Researcher: How does an antibody grip a surface where acidic side chains, which prefer to stay in water, lie among greasy ones? That is the problem at this site on a DUF6894 domain-containing protein from Methylobacterium.

The target is: MASNFYFDLRGSRTVIIDQEGIVAKDLNEAIVEALAALREMRASGELDEFGDGWKLAIRDDKGVVQKAFSIW

The starting Fv is: VH: QVQLVQSGAEVKKPGSSVKVSCKASGGSFLGFAMHWVRQAPGQGLEYLGYILPRYDKTNYNEKFKGRVTITADKSTSTAYMELSSLRSEDTAVYYCARDTYETGDTLEEYWGQGTMVTVSS VL: DVVMTQSPLSLPVTLGQPASISCRSSQSLLSSNGDNNLYWFQQRPGQSPRRLIYKGSNRDSGVPDRFSGSGSGTDFTLKISRVEAEDVGVYYCMQRLQGIRTFGQGTKLEIK

The two are predicted to dock like this:
């Protein structure tokens, strides 16, 4: 069953909320989309201002963080 | 195919503001930063800043902080750059640009056609 | 601020001959993951800029193989192995360290 997933940027004291999300059939599809988005953001230089310890977190439509990846 | 189309040329008086639009078509609007760069006549490229539409997050070149505001309208896939307190040295062509990551390690980049802003008394 | 210095600023070249453009940054552009945050752009007369090289040495899609980038850290070079008429324009290096970007002054390539 398809649902919404959100790709928040999380630091130690700060969370930058994904305001759009994506629709994916399951967490595995959301992970594929998140890794693609992360690769694009790294390449474009969007993440250059974020230091070590920052993560991209996949949050489901119930607000639960299901998976997180180091930005760097 | 990604295409960036900018608003038309503007003539402005000193002290006023200008707002340039950049409409994106093809590809994902939310997945990429939109960058703004300007070029004064006969001179080099100068970076203004960017927006991440997904997060509504901006970062500006300190030289323009306080005068530049970059926004995005997700419903129309359009980014905007507004420059206030205009002076004659702000006369330039203003470009929007964005990068995409394509299959493999190849990065694709796209530029708008440029918007001439002339500031004169 | 990271200052980018190009040389030469004017580069007249005979058609078919090689060209070389140097770019030096005031800080190392080498990130901890081994990438160089250095990019090369071409701007043909009357056109928007076009990226040629990303991350120091990688050619963008559609860029002819006569263009190559090299260097690391603070010193980078763009080479054109055999200049063609379509290569006329201004070439810029750019850094993307820490989000805010700066460009070199530009190198104007002309056919003499």
């Amino acid at each position: 069953m398809a649902s919404n997933f959100y790709f928040d940027l999380r630091g130690s004291r700060t969370v930058i909320i994904d305001q759009e999300g994506i629709v994916a059939k399951d967490l595995n599809e959301a992970i594929v989309e998140a890794l693609a988005a992360l690769r694009e953001m790294r390449a474009s230089g969007e993440l250059d201002e974020f230091g070590d310890g920052w993560k991209l977190a996949i949050r489901d439509d119930k607000g639960v963080v299901q998976k997180a990846f180091s930005i760097w | 195919q990604v295409q960036l189309v900018q608003s038309g040329a503007e003539v402005k008086k000193p002290g006023s503001s200008v707002k340039v639009s950049c409409k994106a078509s093809g590809g994902s609007f939310l997945g990429f930063a939109m960058h703004w760069v300007r070029q004064a006549p006969g001179q080099g490229l100068e970076y203004l800043g960017y927006i991440l539409p997904r997060y509504d997050k901006t970062n500006y070149n300190e030289k323009f902080k306080g005068r530049v505001t970059i926004t995005a309208d997700k419903s129309t896939s359009t980014a905007y750059m507004e420059l206030s307190s205009l002076r004659s040295e702000d006369t330039a062509v203003y470009y929007c640009a964005r990068d995409t990551y394509e299959t493999g390690d190849t990065l694709e980049e796209y530029w708008g056609q440029g918007t001439m802003v002339t500031v004169s008394s | 601020d990271v200052v980018m210095t190009q040389s030469p600023l004017s580069l007249p070249v005979t058609l078919g001959q090689p060209a070389s453009i140097s770019c030096r940054s005031s800080q190392s552009l080498l990130s901890s993951n081994g990438d160089n945050n250095l990019y090369w752009f071409q701007q043909r007369p009357g056109q928007s800029p076009r990226r040629l090289i990303y991350k120091g040495s990688n050619r963008d899609s559609g860029v002819p193989d006569r263009f190559s980038g090299s260097g690391s850290g603070t010193d980078f070079t763009l080479k054109i192995s055999r200049v063609e008429a379509e290569d006329v324009g201004v070439y810029y290096c750019m850094q993307r360290l820490q989000g805010i970007r700066t460009f070199g002054q530009g190198t104007k390539l002309e056919i003499k």

Modeller: Everything said here about binding, structures and outcomes alike, is computed rather than measured. HC and LC mark the binder's heavy and light chains, numbered sequentially. Each round starts from the parent, the best design so far.

Researcher: Round one is HC R54S. The arginine forms a salt bridge with target D18 and a backbone hydrogen bond with Q19. What happens?

Modeller: The variant is a poorer predicted binder, with no reliable placement on the target. Serine keeps the backbone groups, so the missing charge and reach probably explain it.

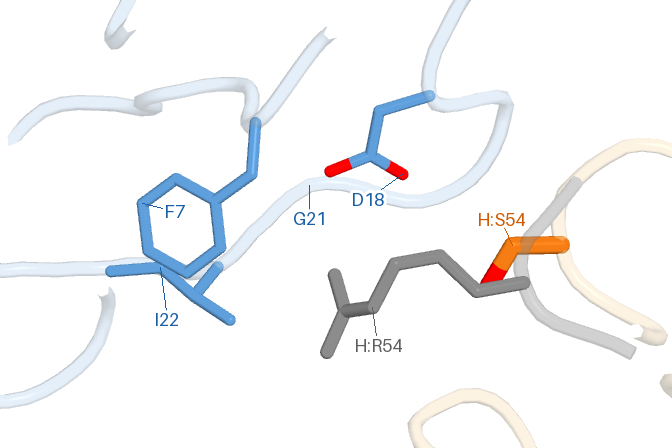
HC R54S overlaid on the parent's pose near target D18, with the old side chain gray, the new one orange and target residues blue. Dashes in these pictures mark polar contacts in a single prediction; the discussion ignores those that don't recur across predictions.

Researcher: What about HC Y101D, where the tyrosine rests against target R39 and E40?

Modeller: The predicted effect is negative, and the pose is uncertain. Aspartate removes the ring and may put like charges together at target E40.

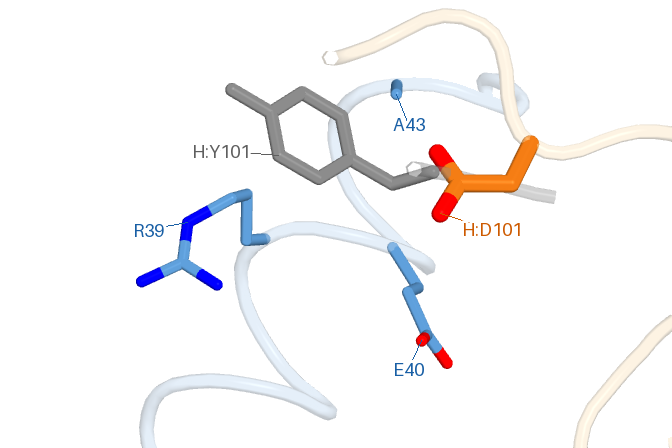
HC Y101D with target R39, E40 and A43.

Researcher: HC D56 only grazes target Q19. What does HC D56G do?

Modeller: The predicted effect is neutral, so the parent stays. Glycine grazes the same residue, suggesting that this side chain contributes little.

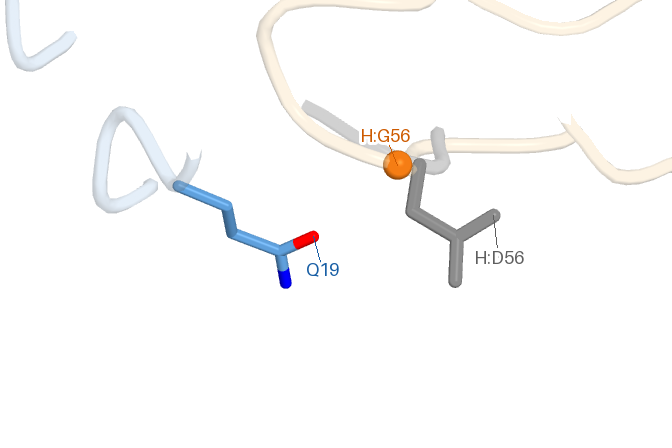
HC D56G beside target Q19.

Researcher: Next come HC F32P, HC Y50F, HC R54Y and LC R101K together. On the target, the old residues respectively touch E40, hydrogen-bond to E49, engage D18 and Q19, and bond to the S44 backbone.

Modeller: This is a poorer predicted binder, without a dependable pose. Losing several polar groups could be responsible, but no mutation can be singled out.

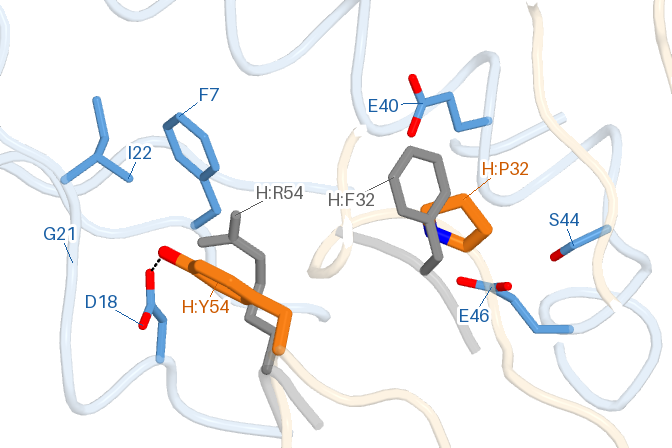
HC R54Y and HC F32P with target D18, E40, S44 and E46.

Researcher: And HC Y101F, at the ring lying against target R39 and E40?

Modeller: Predicted binding is about unchanged, and tyrosine stays. Phenylalanine keeps those contacts, so the ring seems to matter more than its hydroxyl.

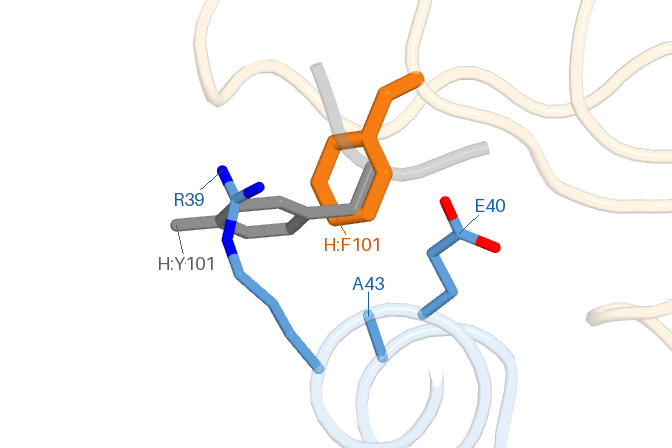
HC Y101F with target R39, E40 and A43.

Researcher: HC K57 touches target I16 and F50 and forms a salt bridge with E49. How does HC K57Y fare?

Modeller: It is a far better predicted binder and becomes the parent. Tyrosine lies against target I16, E49 and F50 and hydrogen-bonds to E49. Its ring probably suits the greasy neighbours while its hydroxyl satisfies the acid. Elsewhere, HC F32 gains contact with target S44, HC Y101 leaves target R39, and LC R101 loses its bond to the target S44 backbone.

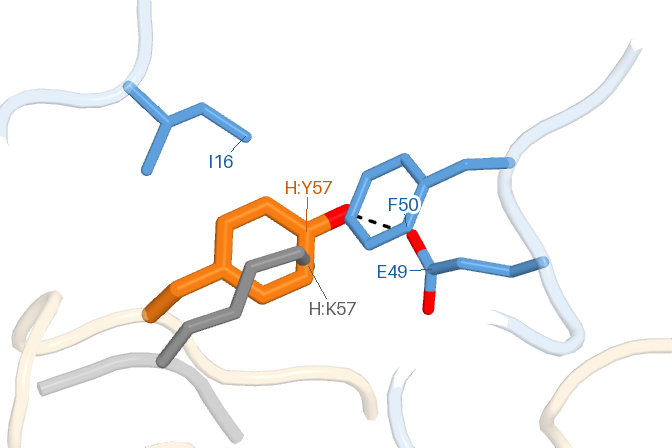
HC K57Y among target I16, E49 and F50.

Researcher: What of HC Y55F? That tyrosine hydrogen-bonds to the backbone of target F7 and sits against L9, I16, I17 and D18.

Modeller: The predicted effect is strongly negative. Phenylalanine keeps target L9, I16 and D18 and reaches M41, but loses I17 and the F7 bond. HC L107 also leaves target A43. In this parent, the hydroxyl may help hold the ring in position.

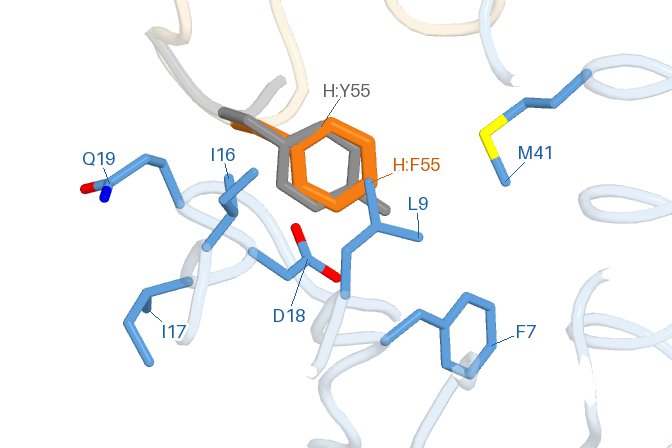
HC Y55F with target F7, L9, I16, I17, D18 and M41.

Researcher: HC Y57S replaces the tyrosine that touches target I16 and F50 and bonds to E49. What follows?

Modeller: A far poorer predicted binder, whose placement is unresolved. Serine has a hydroxyl too, but is presumably too short to span a gap that both lysine and tyrosine cross.

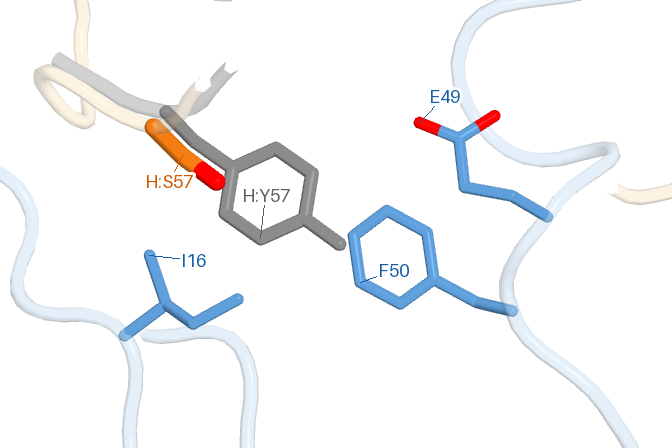
HC Y57S with target I16, E49 and F50.

Researcher: HC L52 leans on target E46. What does HC L52W bring?

Modeller: The predicted effect is positive, and the mutation is kept. Tryptophan retains target E46 and adds L9, M41 and L47, while HC Y55 also reaches target M41. The broad indole probably fills hydrophobic space that leucine leaves open.

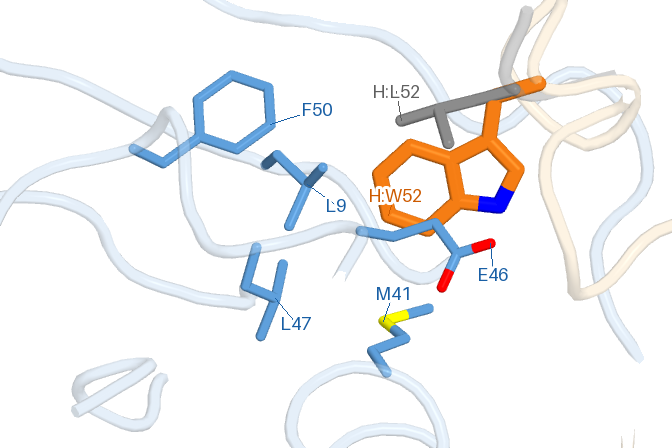
HC L52W with target L9, M41, E46 and L47.

Researcher: And HC Y50N, where the tyrosine hydrogen-bonds to target E49?

Modeller: The predicted effect is neutral, so the parent stands. Asparagine makes no lasting contact, and HC A33 loses its packing against target E46. The bond may be dispensable because HC Y57 and HC N59 also serve target E49.

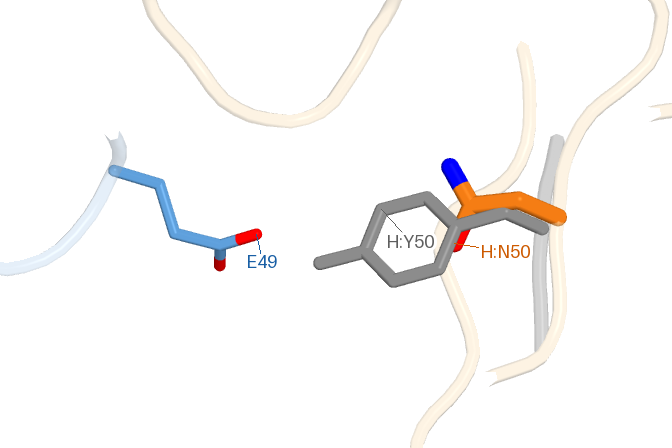
HC Y50N beside target E49.

Researcher: Now HC F32W, HC Y50F, HC Y55K and LC G99D come together. On the target, the first old residue touches S44 and E46, and the second bonds to E49. The third bonds to F7 amid L9, I16, I17, D18 and M41, and the glycine brushes E49.

Modeller: The combination is a far poorer predicted binder, with no trustworthy pose. Lysine among greasy residues and aspartate near an acid are both plausible causes, though their effects cannot be separated.

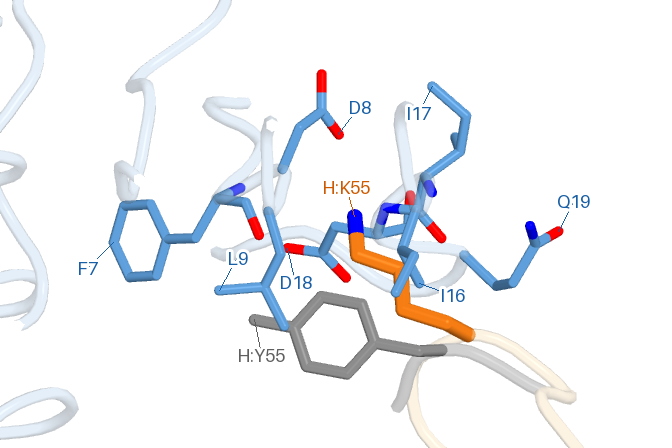
HC Y55K overlaid on the parent's pose near target F7, L9, I16 and D18.

Researcher: What does HC Y55N do alone, replacing that same ring and its bond to target F7?

Modeller: Its predicted effect is strongly negative, and no clear pose emerges. Asparagine can form hydrogen bonds, but probably lacks the reach and nonpolar surface this patch needs.

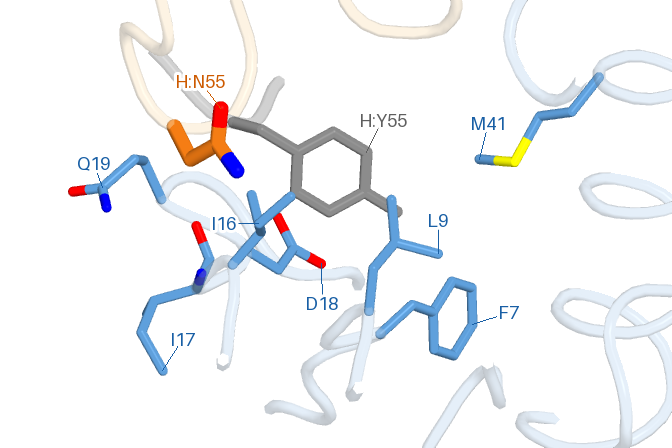
HC Y55N overlaid on the parent's pose near target F7, L9, I16 and M41.

Researcher: HC G31 has no consistent contact with the target. How about HC G31K?

Modeller: That gives a better predicted binder and a new parent. Lysine forms a salt bridge with target E40, although HC Y101 loses contact with target A43. The added charge pair likely outweighs that loss.

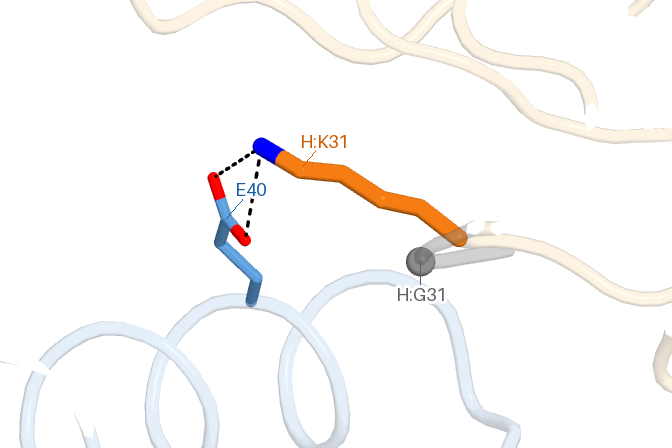
HC G31K beside target E40.

Researcher: Another round combines HC K31F, HC R54I, HC Y55K and HC Y101N. On the target, the old residues respectively pair with E40, engage D18 and Q19, bond to F7 within the greasy patch, and touch E40.

Modeller: The predicted effect is strongly negative, and the complex cannot be placed reliably. Salt-bridging side chains and aromatic rings disappear together, so the cost may be shared.

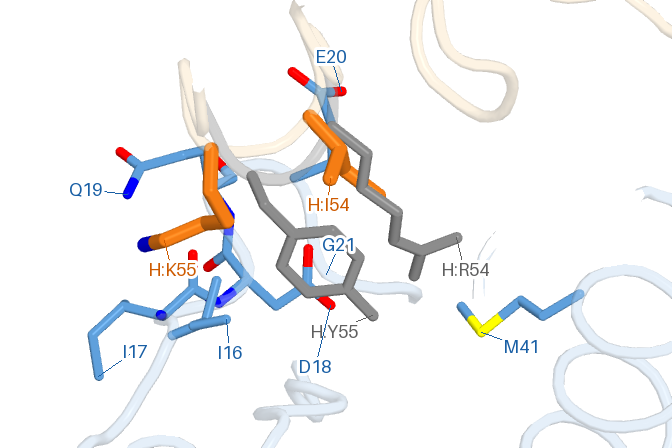
HC Y55K and HC R54I overlaid on the parent's pose near target I16, D18, Q19 and M41.

Researcher: LC N37 only skims target D48. What comes of LC N37S?

Modeller: Predicted binding stays about level, and the mutation is not kept. Serine does hydrogen-bond to target D48, but perhaps merely replaces a bond to water.

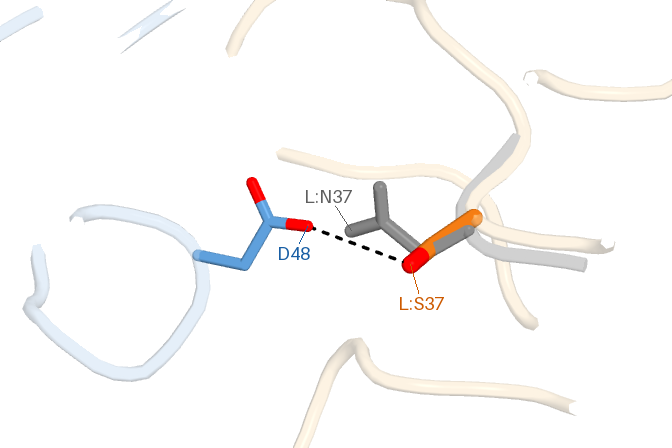
LC N37S beside target D48.

Researcher: Consider HC L30S, HC Y55F, LC S31L and LC L97V together. HC L30 touches target E20, and HC Y55 bonds to target F7 within the greasy patch. LC S31 has no stable contact, and LC L97 brushes target D48.

Modeller: This is a better predicted binder, and all four mutations carry forward. HC S30 hydrogen-bonds to target E20, and HC F55 keeps target L9, I16, I17, D18 and M41 without the F7 bond. LC L31 rests against target D48, while LC V97 makes no lasting contact. LC N37 gains a bond to target D48, and HC Y101 replaces HC L107 against target A43.

No single mutation earns the credit. HC Y55F was very costly alone in an earlier parent, so either its companions offset that cost or the changed surroundings, now including HC W52, may soften it. The contacts do not settle which.

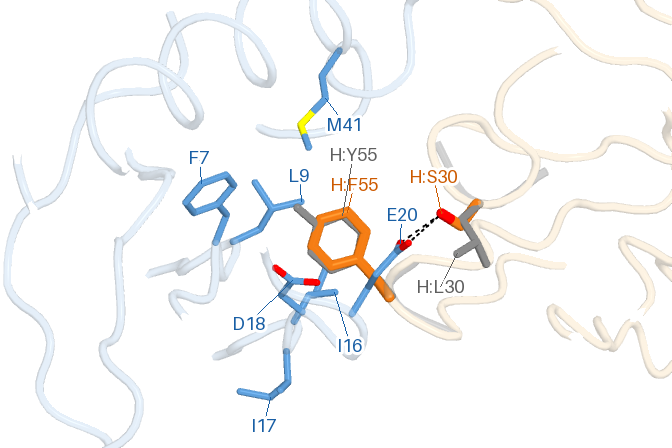
HC Y55F and HC L30S with target F7, L9, I16, E20 and M41.

Researcher: Which design is best overall?

Modeller: That one, a far better predicted binder than the start, with a confidently modelled interface. It carries HC L30S, G31K, L52W, Y55F and K57Y, plus LC S31L and L97V.

Its sequence is: VH: QVQLVQSGAEVKKPGSSVKVSCKASGGSFSKFAMHWVRQAPGQGLEYLGYIWPRFDYTNYNEKFKGRVTITADKSTSTAYMELSSLRSEDTAVYYCARDTYETGDTLEEYWGQGTMVTVSS VL: DVVMTQSPLSLPVTLGQPASISCRSSQSLLLSNGDNNLYWFQQRPGQSPRRLIYKGSNRDSGVPDRFSGSGSGTDFTLKISRVEAEDVGVYYCMQRVQGIRTFGQGTKLEIK

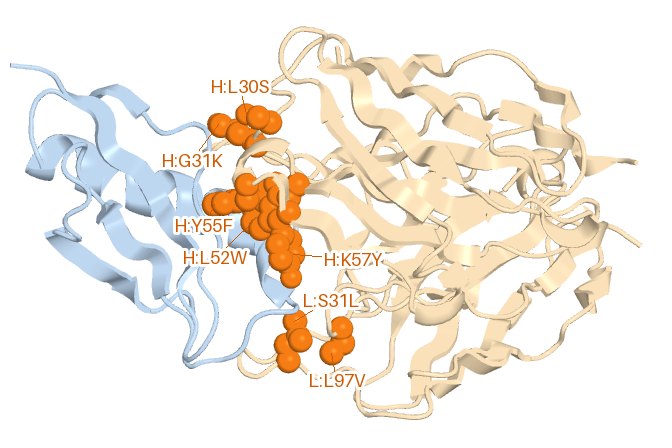
The whole final complex, with the target pale blue, the binder pale orange and side chains that differ from the start as orange spheres.

Researcher: So what does this target want from a binder?

Modeller: The predictions favor an aromatic core in the second HC binding loop. That means tryptophan at HC 52 against target L9 and M41, a ring at HC 55 beside target L9 and I16, and tyrosine at HC 57 spanning target I16, F50 and E49. At HC 55, tyrosine wins the direct comparison, and phenylalanine succeeds only alongside other changes.

Around that core, they favor positive side chains facing acids, with HC R54 at target D18 and HC K31 at target E40, plus either tyrosine or phenylalanine at HC 101. Charge pairing is not always the best choice, since tyrosine beats lysine at HC 57, where the acid has greasy neighbours. HC 50, HC 56 and LC 37 tolerate the single mutations tried. The predictions argue against short polar replacements at HC 54, 55 and 57, and against aspartate at HC 101.